Designing a nanobody against a DUF1659 protein from Youngiibacter

The chemical problem at this site is to cover an oily surface while satisfying the charged groups around it. The target, a DUF1659 domain-containing protein from Youngiibacter, offers a helix with acidic side chains at one end and isoleucines, a lysine and a leucine further along, beside a strand and loop that mix aromatic and polar residues. All structures here are models, so every effect on binding is a prediction and none is a measurement.

Target sequence: MAVSVNKETTALLITYIKEVVNGKTTYESRRFRNFKTAALPEDIHEIAAKISSLGEQATFSYKLEDVSSLAAV

Starting nanobody sequence: QVQLVESGGRLVQTGGSLRLSCAASGDTISNYVMGWFRQAPGKEREFVAAISSRRSSAYYADSVAGRFTISRDNAKNTVALQMNSLKPEDTAIYYCAALGGSYSGNPGTYWGQGTQVTVSS

Predicted complex (target, then binder):
């Protein structure tokens, strides 16, 4: 029995530094979806960097979240 | 310098579709990340969608993912936003943006004047 894997979505998670108070850092995250599956890391980073540059908050990290479906064939 | 003019905003019913267009002049958009943003009355401008400069890789806010599609046509120097399954919360002024940077001769962000989209029940 074979199992297929289909990548359905890739989401970009940008985490910002919200504030630093008494040495404690709090964070805020925003999710952006790319539902086309062929995005290259260079294109993803370009978009993330430009979006981040519009905000007042410092960027902490960029992460990718992939969602794939599994089906028996 | 890039000048951006949005068009296509109008009143539509919930569940309807609408296509916005953004015509650019003064520079080619081929080296810009192009984006759509929106602002409802009394709210901050929020990100809707962006498309990469080199390959048509697109990203969307969670609130519109699966319903909206951004595209670009570098030969016509235009960007489009196809909006499907519209909801009353999509009501806003929609702005086209050219996000400059490493690949352009004019670093900076350029905005259109916006086009009003209203989604009724």
């Amino acid at each position: 029995m074979a199992v297929s894997v289909n990548k359905e979505t890739t989401a970009l998670l940008i985490t910002y530094i919200k504030e630093v108070v008494n040495g404690k850092t709090t964070y805020e995250s925003r999710r952006f979806r790319n539902f086309k599956t062929a995005a290259l890391p260079e294109d993803i980073h370009e978009i993330a960097a430009k979006i981040s540059s519009l905000g007042e908050q410092a960027t902490f990290s960029y992460k990718l979240e992939d969602v794939s479906s599994l089906a028996a064939v | 310098q890039v000048q951006l003019v949005e068009s296509g905003g109008r009143l539509v019913q919930t569940g309807g579709s609408l296509r916005l267009s953004c015509a650019a002049s003064g520079d080619t958009i081929s080296n810009y990340v192009m984006g759509w943003f929106r602002q409802a009355p009394g709210k901050e401008r929020e990100f809707v969608a962006a498309i990469s400069s080199r390959r048509s890789s697109a990203y969307y806010a969670d609130s519109v993912a699966g319903r909206f599609t951004i595209s670009r046509d570098n030969a016509k120097n235009t960007v489009a936003l196809q909006m499907n399954s519209l909801k009353p919360e999509d009501t806003a002024i929609y702005y086209c943006a050219a996000l400059g940077g490493s690949y352009s001769g004019n670093p900076g962000t350029y905005w259109g004047q916006g086009t009003q989209v209203t989604v009724s029940s």

Numbering is sequential along each chain and follows no antibody scheme. At the start, the binder's CDR2 faces the target's Asp43 and Glu46, Val33 of CDR1 lies against the middle of the helix, and CDR3 and the framework cover the target's Lys50, Ile51 and Leu54. Each variant is compared with the parent, the best design so far. Mutations are always in the binder.

The first variant, Ser52→Val in CDR2, comes out behind in the prediction. The serine rests against the target's Asp43 and Ile47, whereas the valine version yields no reliable model of the complex. A branched, nonpolar side chain may fit poorly so close to a carboxylate. The starting design remains the parent.

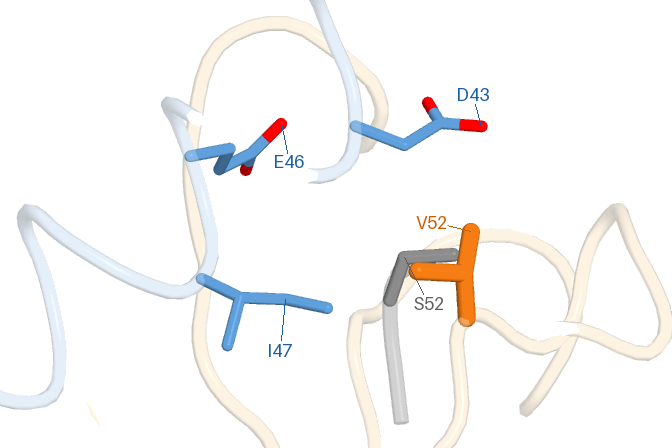
Ser52→Val near the target's Asp43, Glu46 and Ile47, with the old side chain gray, the new one orange and target residues blue. In every panel, a dashed line is a polar contact in that particular model; the text follows the consensus of the predictions, so the two can differ.

Tyr59→Trp, also in CDR2, leaves the prediction about level. Tyrosine lies against the target's Phe32, Arg33 and Ile47. The larger indole gives up Arg33 and extends to Leu12, Phe35, Ala48 and Ile51. This wider hydrophobic reach brings no evident benefit, and the mutation is not kept.

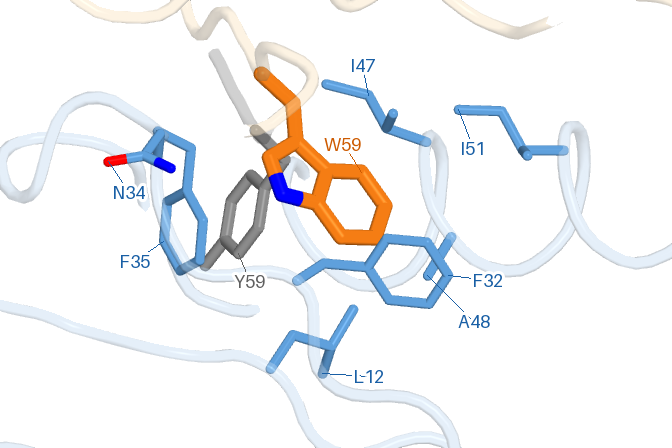
Tyr59→Trp with the target's Leu12, Phe32, Phe35, Ile47 and Ile51.

For Arg55→Val in CDR2, the predicted effect is negative. Arginine leans on the target's Leu40 and forms a salt bridge with Asp43, and with valine the binder's placement becomes uncertain. A short, neutral side chain probably lacks the reach and charge that suit this acidic end of the helix. Arg55 stays.

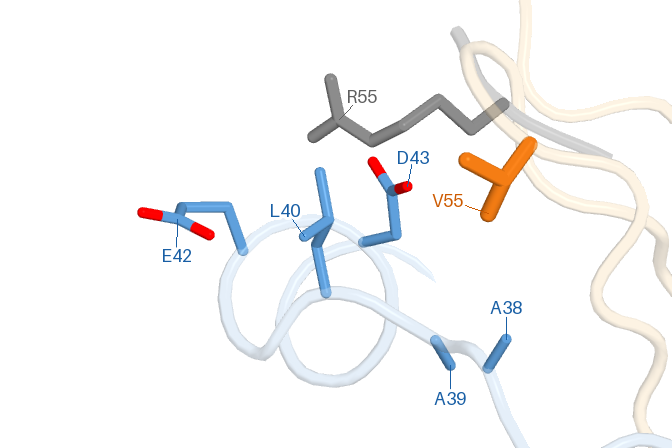
Arg55→Val beside the target's Leu40, Glu42 and Asp43.

Tyr59→Val outperforms the parent in silico. Valine retains the tyrosine's contacts with the target's Phe32 and Ile47 and lets go of Arg33. A compact hydrophobic group may settle more easily between these two residues in this background, although the contacts alone do not explain the gain. This variant becomes the parent.

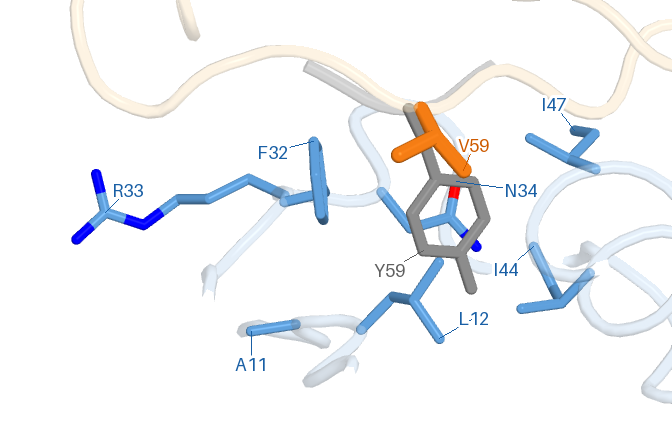
Tyr59→Val among the target's Phe32, Arg33 and Ile47.

Ser52→Asn together with Leu99→Arg in CDR3 comes out far behind in the prediction. In the parent, Ser52 meets the target's Asp43 and Ile47, and Leu99 meets Lys50 and Leu54. The double mutant has no dependable bound arrangement. Asparagine could crowd the helix and arginine could repel Lys50, but their effects cannot be separated. Both are dropped.

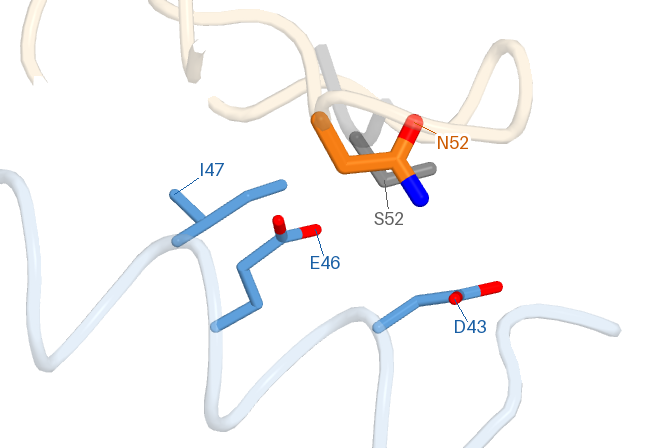
Ser52→Asn, one of the paired mutations, near the target's Asp43, Glu46 and Ile47.

Ala58→Trp in CDR2 has a positive predicted effect. Alanine only grazes the target's Ile47 and the loop from Asn34 to Lys36. Tryptophan lies against Lys36, whose long aliphatic stem suits a flat ring, and the two residues form a backbone-to-backbone hydrogen bond.

Its neighbors adjust too. The binder's Ser56 gains hydrogen bonds to the target's Lys36 and Asp43, and Ser57 gains one to the backbone of Leu40, while Arg55 loses its contacts with Leu40 and Asp43. Better seating of CDR2 along the target loop appears to outweigh the lost salt bridge. Trp58 is carried forward.

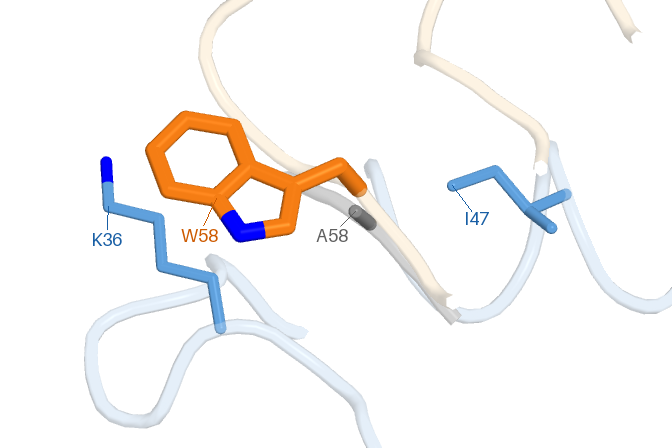
Ala58→Trp with the target's Lys36 and Ile47.

With Ser56→Tyr in CDR2, the prediction is essentially unchanged. The backbone hydrogen bond to the target's Lys36 survives, the bond to Asp43 disappears, and the ring finds no new partner. The serine's bond to Asp43 therefore seems dispensable. The parent stands.

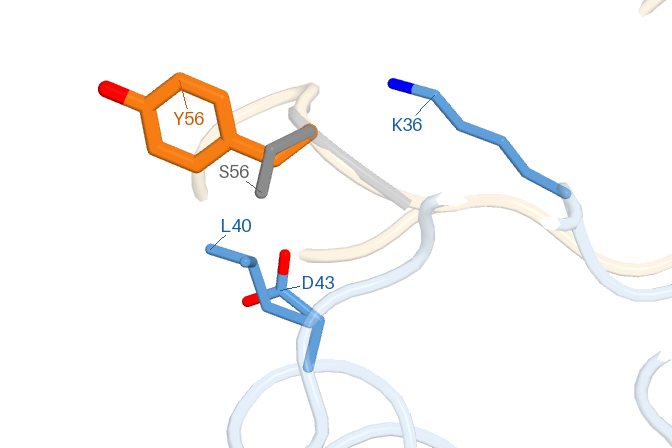
Ser56→Tyr near the target's Lys36, Leu40 and Asp43.

Tyr103→Arg in CDR3 performs on a par with the parent in silico. Neither side chain touches the target consistently, which probably explains why exchanging a ring for a positive charge matters so little. Tyrosine is retained.

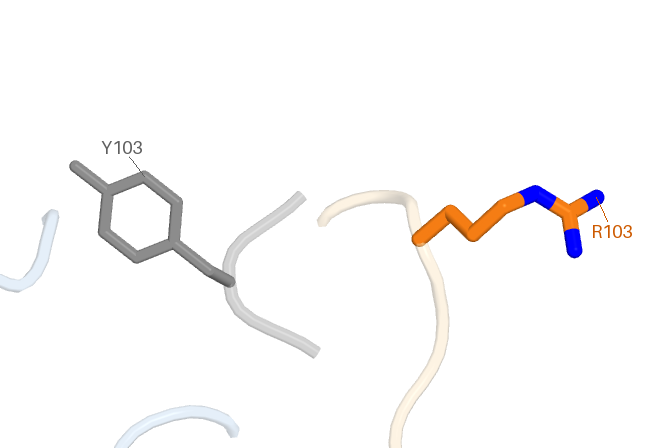
Tyr103→Arg, with the old binder laid onto the new pose and no target residue close enough to draw.

Combining Ser53→Gly in CDR2 with Leu99→Glu gives a strongly negative predicted effect. Ser53 had bonded to the target's Glu46 through both backbone and side chain, and Leu99 had covered Lys50 and Leu54. No trustworthy complex emerges for the variant. Glycine removes a hydroxyl and may loosen the loop, while glutamate brings charge next to Leu54, so either could be responsible. Neither is kept.

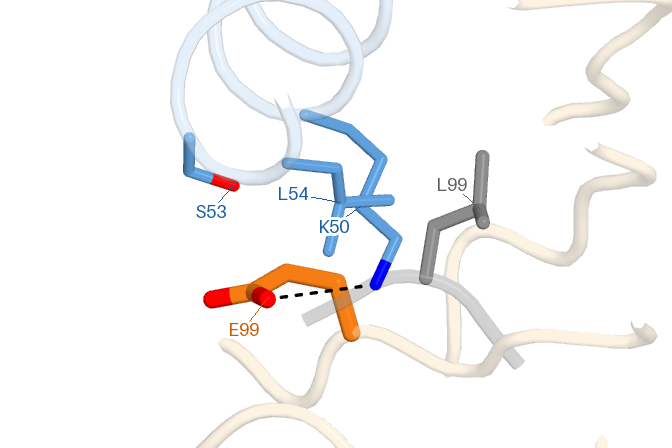
Leu99→Glu, one of the paired mutations, near the target's Lys50, Ser53 and Leu54.

Ser56→Asp comes out ahead in the prediction. Serine's hydrogen bonds to the target's Lys36 and Asp43 are lost, and aspartate merely brushes Lys36. Elsewhere, the binder's Arg55 regains Leu40 and its salt bridge with Asp43, Trp58 picks up Phe35, and Ser57 loses its bond to the Leu40 backbone.

Tyrosine also gave up the Asp43 bond without any gain, so that loss alone is an unlikely cause. More plausibly, aspartate favors a loop arrangement that lets Arg55 and Trp58 engage together. Asp56 joins the parent.

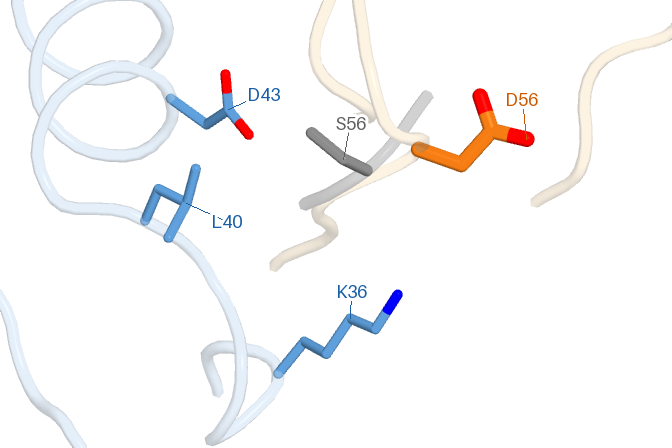
Ser56→Asp near the target's Lys36, Leu40 and Asp43.

The pair Arg55→Ile and Leu99→Tyr underperforms by a wide margin in silico. Isoleucine keeps neither of arginine's contacts with the target's Leu40 and Asp43, while tyrosine still covers Lys50 and Leu54. The binder's Arg54 takes over the salt bridge to Asp43 and the Asp56 backbone bonds to Lys36, apparently without compensating. Losing Arg55 is a likely contributor, given the earlier valine result, but tyrosine may share the cost. The parent is unchanged.

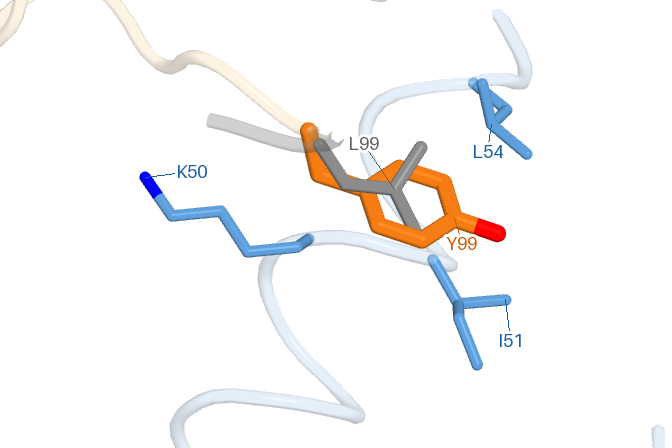
Leu99→Tyr, one of the paired mutations, against the target's Lys50, Ile51 and Leu54.

Ser53→Ala with Ser57→Arg, both in CDR2, falls far behind in the prediction. Alanine loses the hydrogen bonds to the target's Glu46. Arginine keeps the serine's contacts with Ala39 and Asp43 and replaces its hydrogen bond to Asp43 with a salt bridge.

Around them, the binder's Val33 leaves Ile47, Trp58 loses its backbone bond to Lys36, and the backbone pairing of framework residue Tyr60 moves from Asn34 to Arg33. The binder seems to slip along the target loop, and new contacts from Trp58 to Asn34 and Val59 to Phe32 do not rescue it. Neither mutation can be singled out, and both are discarded.

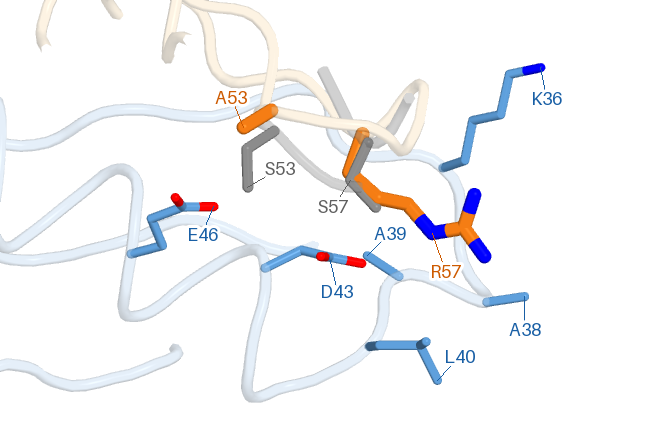
Ser57→Arg and Ser53→Ala with the target's Lys36, Ala39, Asp43 and Glu46.

The reversion Trp58→Ala has a negative predicted effect. Packing against the target's Phe35 and Lys36 gives way to glancing contacts, and the backbone bond to Lys36 goes. The binder's Tyr60 again shifts from Asn34 to Arg33, and Val59 trades Phe35 for Leu12 and Phe32. This suggests that the large ring helps hold the two backbones in register. Trp58 stays.

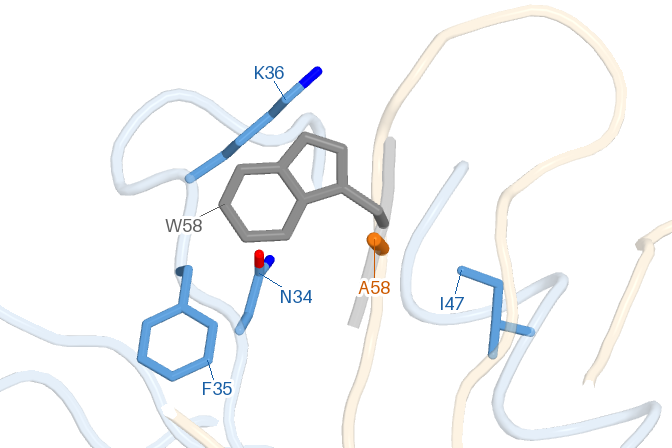
Trp58→Ala beside the target's Asn34, Phe35, Lys36 and Ile47.

Leu99→Val is roughly neutral in the prediction. Valine covers the target's Lys50 and Leu54 as leucine does. The binder's Phe37 gains Ile51, Trp111 gains Leu54 and Arg55 adds a salt bridge to Glu42, with no net advantage. Either aliphatic side chain seems adequate here, and leucine remains.

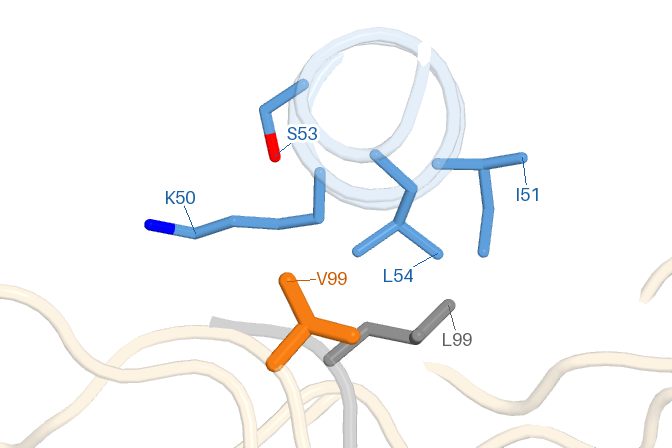
Leu99→Val against the target's Lys50, Ile51 and Leu54.

Ile51→Met in the binder's CDR2 underperforms in silico. Both side chains make only marginal contact with the target's Ile47. The binder's Tyr60 loses a hydrogen bond to Asn34, while Trp58, Val59 and Trp111 gain contacts with Asn34, Phe32 and Leu54, respectively. These shifts do not clearly explain the result, though isoleucine may support CDR2 better from within. The mutation is set aside.

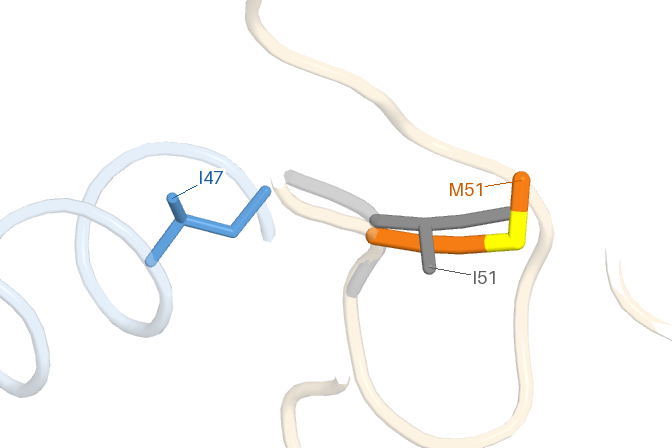
The binder's Ile51→Met near the target's Ile47.

Ala50→Leu with Val59→Tyr, both in CDR2, comes out ahead in the prediction. Alanine scarcely reaches the target's Ile47, but leucine presses against both Ile47 and Ile51. Position 59 moves from Phe35 and Ile47 to Phe32, Arg33 and Phe35. The binder's Phe47 also gains Leu54, and Arg55 gains a salt bridge to Glu42.

Valine had beaten tyrosine in an earlier parent, so the preference at 59 may depend on its neighbors. Perhaps leucine now covers the helix and leaves the ring free for the strand and loop, but neither mutation is tested alone in this background. Both are kept.

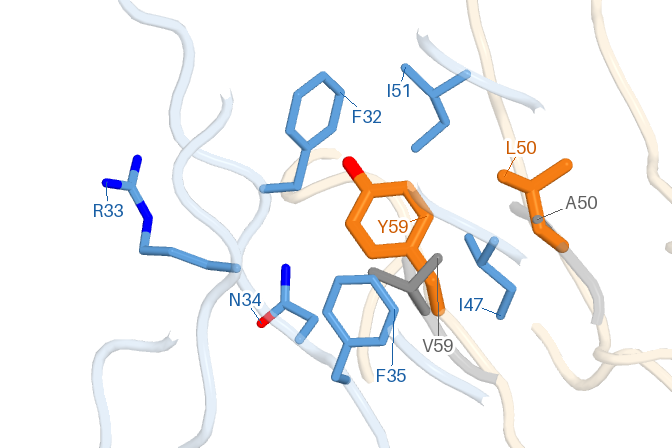
Val59→Tyr and Ala50→Leu with the target's Phe32, Arg33, Phe35, Ile47 and Ile51.

This last variant is the best overall. It comes out far ahead of the start in the prediction, and its interface is modeled with confidence. It carries Ala50→Leu, Ser56→Asp and Ala58→Trp, with position 59 back at its original tyrosine.

Final nanobody sequence: QVQLVESGGRLVQTGGSLRLSCAASGDTISNYVMGWFRQAPGKEREFVALISSRRDSWYYADSVAGRFTISRDNAKNTVALQMNSLKPEDTAIYYCAALGGSYSGNPGTYWGQGTQVTVSS

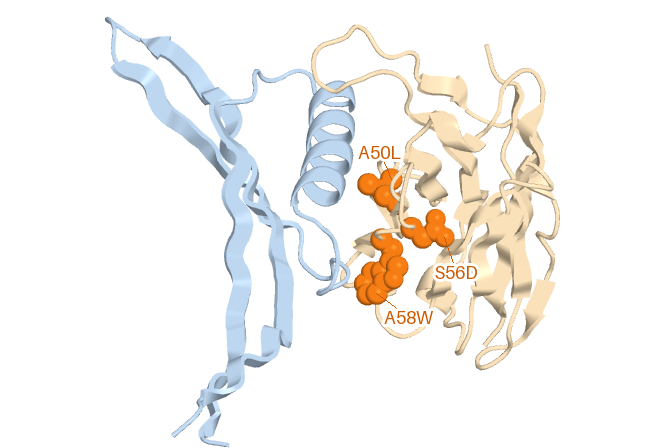
The final complex, with the target pale blue, the binder pale orange and side chains that differ from the start shown as orange spheres.

The predictions favor a binder that matches each part of this site with its own chemistry. The target's Ile47, Ile51, Leu54 and the stem of Lys50 take hydrophobic cover, supplied by the binder's Val33, Phe37, Phe47, Leu50 and leucine or valine at 99. The acidic residues Glu42, Asp43 and Glu46 are best met by Arg55 and small serines at 52, 53 and 57. Along the target's stretch from Phe32 to Lys36, the models favor Trp58, backbone pairing through 58 and 60, and Tyr59 when accompanied by Leu50, with framework Asp62 opposite Arg33. Asp56 and the binder's Ile51 are preferred despite little direct contact.

The predictions argue against shrinking Trp58, enlarging Ser52 or making position 55 aliphatic. Replacing Ser53, putting arginine at 57, or putting a charge or aromatic ring at 99 also looks risky, though that evidence comes only from paired mutations. Extra contacts are not enough on their own, and the designs that fare best in the models hold the target's helix and loop at the same time.